# Designing a minibinder for hydroxymyristoyl-ACP dehydratase

Target, hydroxymyristoyl-ACP dehydratase from Turicimonas: MNSLIPADVAVIEKTENSIVLEFVLAPTLLWFKGHFPVQPILPGVAQLDWVTRFARAYGLCERTVKNIRQIKFTVPMIPRDLIRLHLSFDEKYLSFTYKSFKNNEWITVSQGKVS

Starting binder: MKYKLVVARDPDLYLLHVKKYDGKKIEYIDVIYNKETGEILYSKEGSFVEMDKNDPLYKDLMEIIEEVKQ

Predicted structure:
């Protein structure tokens, strides 16, 4: 099944103002519908879309993306990556950090704040 | 202009992954369109920056956005 949103999302941790979600980037995600065969990469817009959708879906906040601050895409996210999305909400910003599990450790692959 | 697109629709935004083909090369552009302000942010150098309305790409992206609005 092709979709715009990861399936089989696990909740790893949840507090009043934060959540950690875990999922695998299915090769069939529509964001990977490759127009070149070398290496699909998850676009930044997909990463931002999931931040707000998951924040709403899991009851963290009803934030829409109007402003983007301090965004940094450091490591490409590719099919079959094991991902943790860390979300936290304060009075002004929904903060996100994507981590990928590589070489027996979780590394930060992108991060930012939206308001 | 020839393009392929994946789009996510949010109440306040269009989020677009654009594959643009001009007959010689393929360009991939991530675009965020703010429905309230009309502002376009696009992917550049590992971040998102505001697009200048005088940029040659502005007209092309607005055409795509108008098609998405339907």
């Amino acid at each position: 099944m092709n979709s715009l949103i990861p399936a089989d999302v696990a909740v790893i941790e949840k507090t009043e103002n934060s959540i950690v979600l875990e999922f695998v980037l299915a090769p069939t995600l529509l964001w990977f519908k490759g127009h070149f065969p070398v290496q699909p990469i998850l676009p930044g817009v997909a990463q931002l879309d999931w931040v707000t959708r998951f924040a709403r879906a899991y009851g963290l906040c009803e934030r829409t993306v109007k402003n983007i601050r301090q965004i940094k895409f450091t490591v490409p996210m590719i099919p079959r990556d094991l991902i943790r999305l860390h979300l936290s909400f304060d009075e002004k910003y929904l903060s996100f950090t994507y981590k990928s599990f590589k070489n027996n450790e979780w590394i930060t692959v992108s991060q930012g704040k939206v308001s | 202009m020839k393009y392929k697109l994946v789009v996510a629709r949010d109440p306040d935004l269009y989020l677009l992954h654009v594959k643009k083909y001009d007959g010689k090369k393929i360009e991939y552009i991530d675009v965020i369109y703010n429905k309230e302000t009309g502002e376009i942010l696009y992917s550049k150098e590992g971040s998102f920056v505001e697009m200048d309305k005088n940029d040659p790409l502005y007209k092309d992206l607005m055409e795509i956005i108008e098609e998405v609005k339907q």

All structures and outcomes here were computed by comparing predicted interfaces, and none was measured.

## Round 1: L15I + K19L

With binder mutations L15I + K19L, the predicted complex seemed more loosely bound than that of the parent (the best design so far), which was kept. On the binder's second strand, L15 had rested against target D49, while K19 had no consistent partner. The variant could not be placed reliably, so its contacts were unknown. Isoleucine branches closer to the backbone than leucine and may have fitted poorly, but either mutation could have been responsible.

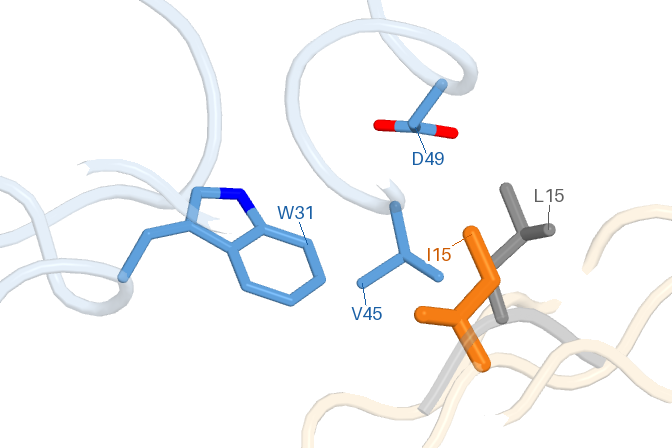
L15I superposed on the parent's pose near target W31, V45 and D49, with the old side chain gray, the new one orange and target residues blue. Here and below, any dashes link polar atoms that lie close in one sampled model; a bond that most other predictions lack is treated as absent in the text.

## Round 2: A8E + K19Q

For the binder carrying A8E + K19Q, predicted association was disfavored relative to the parent. A8, on the first strand, had nestled against target W31 and D49, whereas K19 had no lasting contact. No dependable binding mode emerged. Glutamate plausibly crowded the site and repelled D49, though its effect was not separated from that of K19Q.

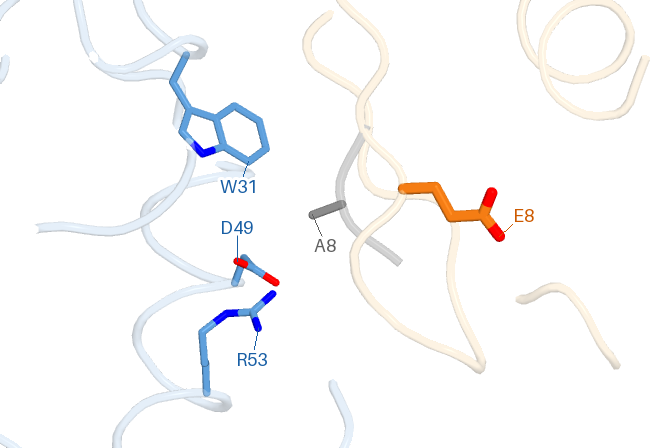
A8E with target W31, D49 and R53.

## Round 3: D30N

The D30N mutant looked like a step backward in the prediction. D30, on the third strand, had lain against target P43 and V45 and hydrogen-bonded to the backbone of G44 and V45. The variant's placement was uncertain. Asparagine is similar in size but neutral, suggesting that this backbone, at the start of a target helix, preferred a charged hydrogen-bond acceptor.

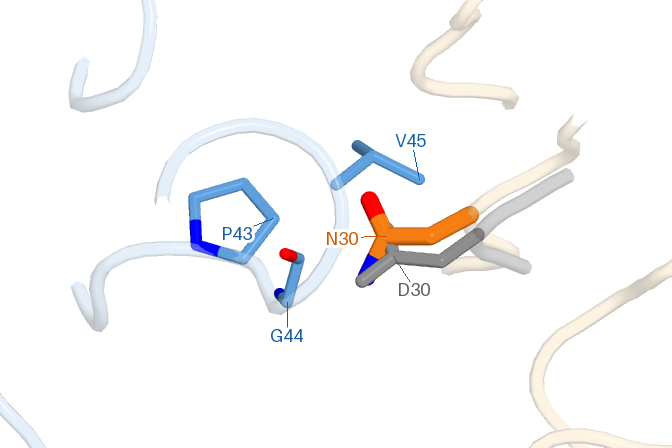
D30N superposed on the parent's pose, with target P43, G44 and V45.

## Round 4: H17M + K19L

With H17M + K19L applied, predicted binding was maintained, and the parent stayed. On the second strand, M17 kept the histidine's contacts with target W31 and P43 and added H35, while L19 reached target G34 and H35. This patch apparently accepted nonpolar side chains, although the extra contacts brought no net benefit.

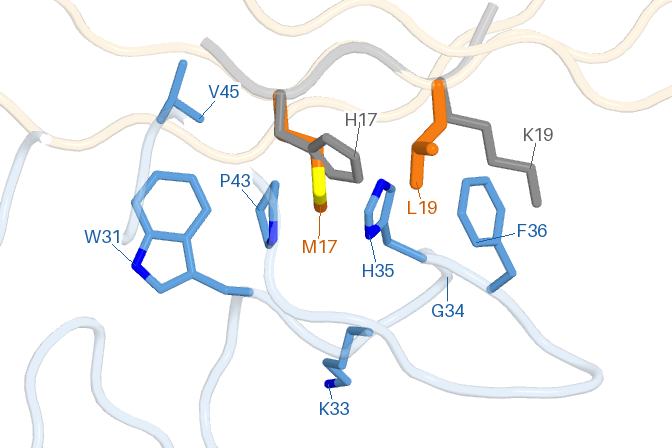
H17M + K19L with target W31, G34, H35, F36 and P43 among the residues drawn.

## Round 5: L15V

The computed outcome of L15V was a loss of binding. The leucine had leaned on target D49, and with valine the binder found no well-defined position. Valine and isoleucine both branch at the beta carbon, so this single mutation, together with round 1, suggested that the site needed leucine's shape as well as its hydrophobicity.

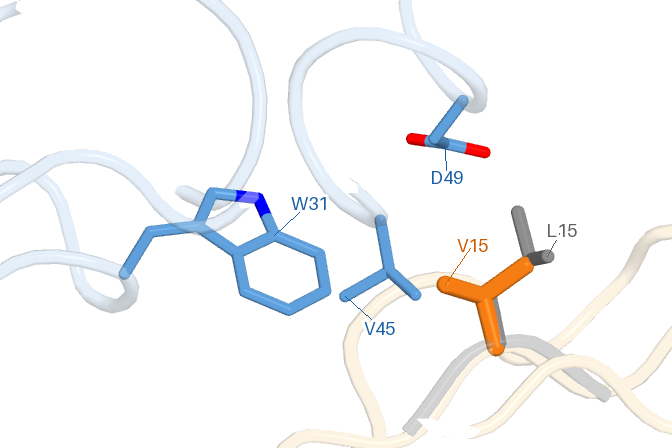
L15V superposed on the parent's pose, with target W31, V45 and D49.

## Round 6: V6T

In silico, the V6T variant's affinity was on par with the parent's, and the mutation was not kept. On the first strand, V6 had touched target L30 and W31, while threonine retained only W31. The similarly shaped but more polar side chain was tolerated, implying that the L30 contact mattered little.

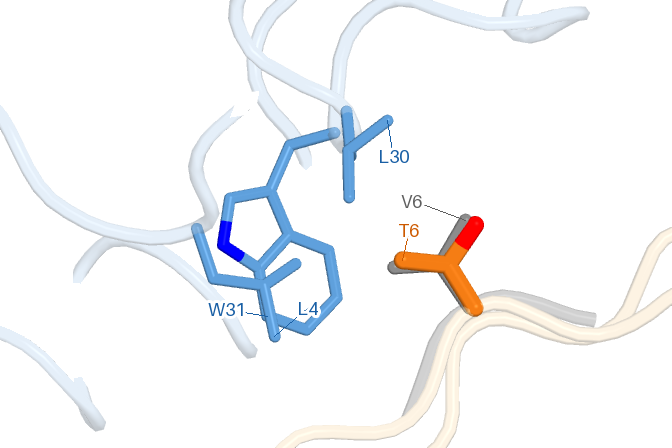
V6T with target L4, L30 and W31.

## Round 7: Y21F + E39K

With Y21F + E39K, the modelled complex seemed more tightly bound, and this variant became the parent. Neither position 21 on the second strand nor position 39 on the fourth engaged the target consistently, before or after. Binder D12 even stopped resting against target T64. The contacts did not explain the gain, and neither mutation could be credited alone.

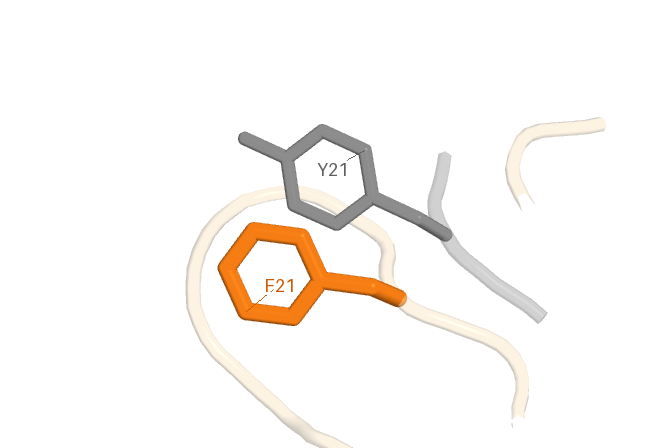
Y21F, with no target residue near enough to be drawn.

## Round 8: D10Q

For the binder carrying D10Q, predicted association was strongly favored over the parent, and the mutation was carried forward. On the first strand, D10 had formed a salt bridge with target R56. Glutamine instead hydrogen-bonded to target D49, T52 and R56, and to the backbone of D49. Elsewhere, binder L15 reached target L48, and binder N34 formed hydrogen bonds to target T64 and the V65 backbone.

Glutamine is longer than aspartate and can both donate and accept hydrogen bonds. That probably suited a helix face presenting acidic, neutral and basic groups together.

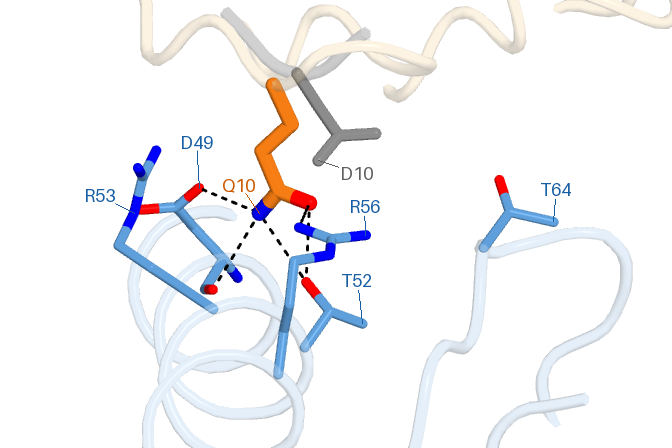
D10Q with target D49, T52, R53, R56 and T64.

## Round 9: L41R + G46A

The L41R + G46A mutant looked like a wash in the prediction and was set aside. On the fourth strand, position 41 traded leucine's contact with target I68 for arginine's contact with K66 and hydrogen bonds to the V65 and K66 backbone. In a loop, G46 had grazed target I71 and F73, and alanine grazed only I71. Binder D12 gained a salt bridge to target K66, but Q10 and N34 each lost hydrogen bonding, so the changes may have cancelled.

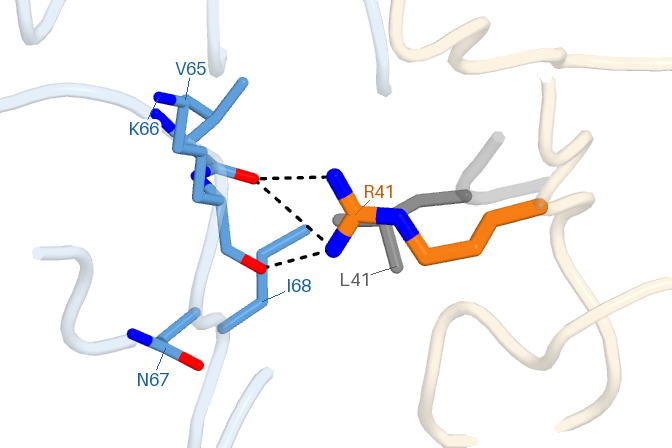
L41R with target V65, K66, N67 and I68.

## Round 10: Q10D + L13Y

With Q10D + L13Y applied, predicted binding was sharply reduced. Position 10 gave up its hydrogen-bond network for the old salt bridge with target R56. On the second strand, Y13 kept leucine's contact with target V65 and hydrogen-bonded to its backbone, but binder I32 lost touch with V65. Given round 8, the reversion probably cost much, and tyrosine may have added to the loss.

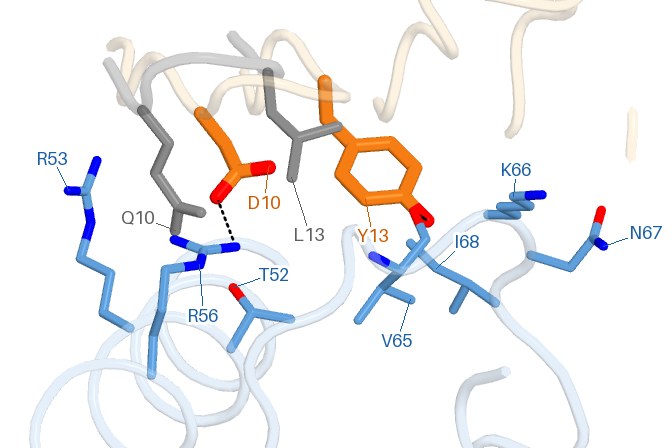
Q10D + L13Y with target T52, R53, R56 and V65 through I68.

## Round 11: R9A + P11M

The computed outcome of R9A + P11M was a large loss of binding. R9, on the first strand, had made a backbone hydrogen bond to target R53, and P11, in the following loop, had only brushed target R56. The variant could not be positioned with confidence. Alanine can still make backbone hydrogen bonds, so the contacts gave no clear explanation, though removing proline may have loosened the turn beside Q10.

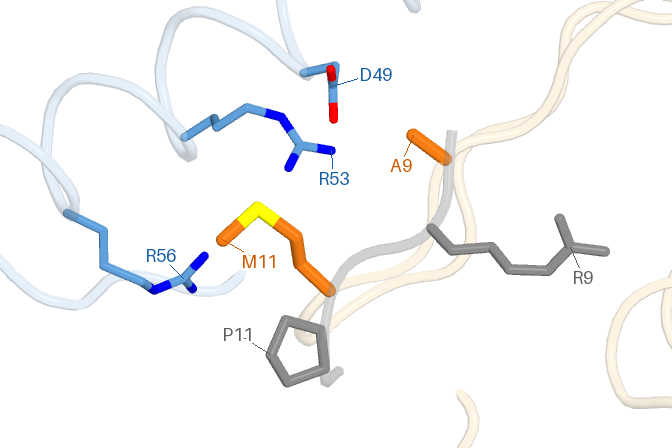
R9A + P11M superposed on the parent's pose, with target D49, R53 and R56.

## Round 12: L13Y + L15I

In silico, the L13Y + L15I variant's affinity declined steeply relative to the parent. Y13 added a hydrogen bond to target T52 and contact with T64 while staying against V65. I15 kept target V45 and D49 but lost L48. Farther away, binder A8 left target D49, and binder D30 lost its hydrogen bond to the target G44 backbone. Both mutations had appeared in earlier losing pairs, and either might have shifted the sheet out of its fit.

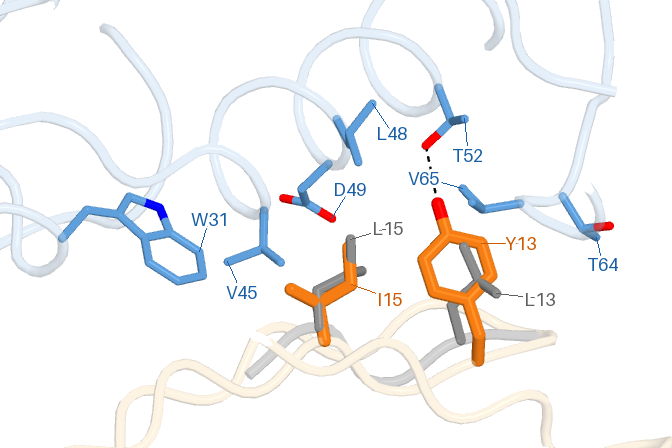
L13Y + L15I with target W31, V45, L48, D49, T52, T64 and V65.

## Round 13: D22E

With D22E, the modelled complex seemed just as tightly bound, and the parent was retained. This loop position had no persistent partner with either acidic side chain. Binder L15 lost its contact with target L48 at no evident cost, so that contact alone probably did not explain round 12.

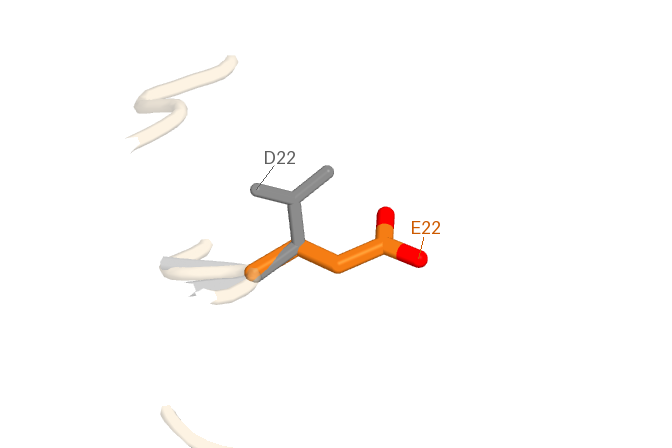
D22E, with no target residue near enough to be drawn.

## Round 14: V7P + L13I

For the binder carrying V7P + L13I, predicted association was strongly disfavored relative to the parent. V7 had skimmed target L4 and W31, whereas proline settled against L4. I13 kept target V65 and added K66. Binder K4 gained contacts with target L30 and W31, but A8 lost both W31 and D49. Proline lacks a backbone NH and may have distorted the first strand, although L13I could also have contributed.

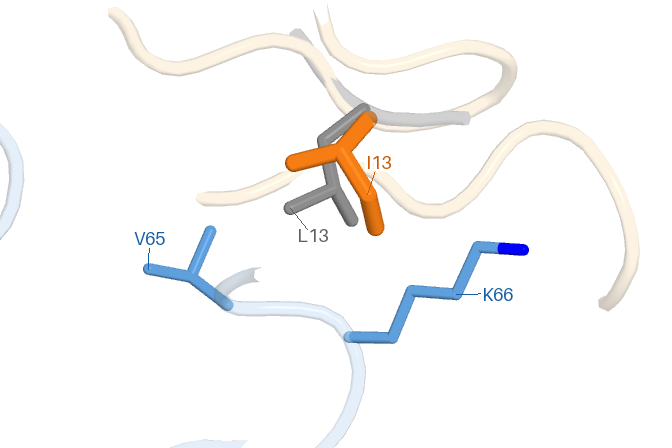
L13I with target V65 and K66, the parent superposed on the variant's pose.

## Round 15: A8R + V31I

The A8R + V31I mutant looked like a step backward in the prediction. R8 kept target W31 and D49, reached L4 and formed a salt bridge with D49, but it also approached the like-charged R53. Position 31, on the third strand, only skimmed target V45 with either residue. Binder Q10 lost its hydrogen bond to the target D49 backbone. Since both glutamate and arginine at position 8 had appeared in losing pairs, the site probably preferred something small and neutral.

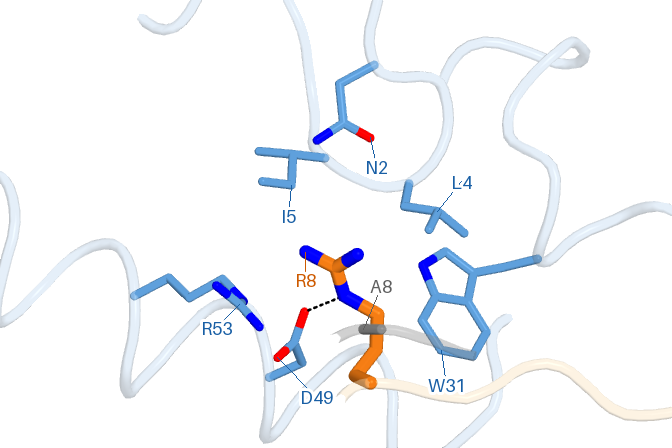
A8R with target N2, L4, I5, W31, D49 and R53.

## Round 16: L5Y + H17L

With L5Y + H17L applied, predicted binding was enhanced, and both mutations were kept. Position 5, on the first strand, had no regular target contact before or after. L17 retained target W31 and P43 and added H35. Binder Y28 gained a hydrogen bond to the target G34 backbone and I32 reached target L48, while F48 lost target V45. Leucine plausibly suited this ring-lined patch, but methionine had reached the same residues in round 4 without a gain, so the credit remained with the pair.

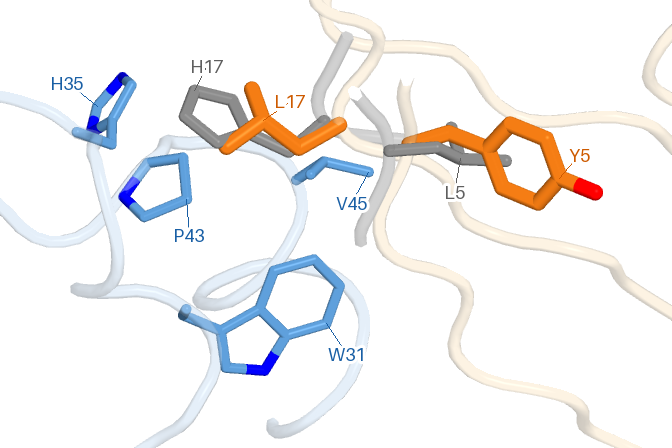
L5Y + H17L with target W31, H35, P43 and V45.

## What the target wants from a binder

The best design carried L5Y + D10Q + H17L + Y21F + E39K and was predicted to bind far better than the start.

Final binder: MKYKYVVARQPDLYLLLVKKFDGKKIEYIDVIYNKETGKILYSKEGSFVEMDKNDPLYKDLMEIIEEVKQ

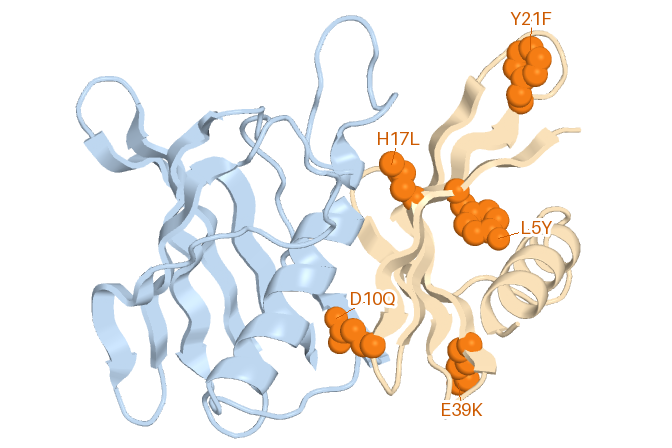
The final complex, with the target pale blue, the binder pale orange and side chains that differ from the start as orange spheres.

The predictions favored a binder sheet with well-placed polar anchors. The clearest were glutamine at position 10, hydrogen-bonding to target D49 and T52, and aspartate at 30, holding the target G44 and V45 backbone. In the final model, binder R9 made a backbone hydrogen bond to target R53, D12 paired with target R56, and N34 bonded to target T64 and V65.

Around these anchors, the predictions favored close nonpolar fits: a small residue at 8 against target W31 and D49, leucine at 13 against V65, and leucine at 15 against V45 and D49. Position 17 accepted leucine against target W31, H35 and P43. Binder Y28 covered target H35 and F36, and F48 covered target L48, I68, I71 and F73, though neither was varied.

The predictions argued against asparagine at 30, aspartate at 10 and beta-branching at 15. On the weaker evidence of paired mutations, they also disfavored long charged residues at 8, tyrosine or isoleucine at 13, proline at 7, and replacing R9 and P11 together.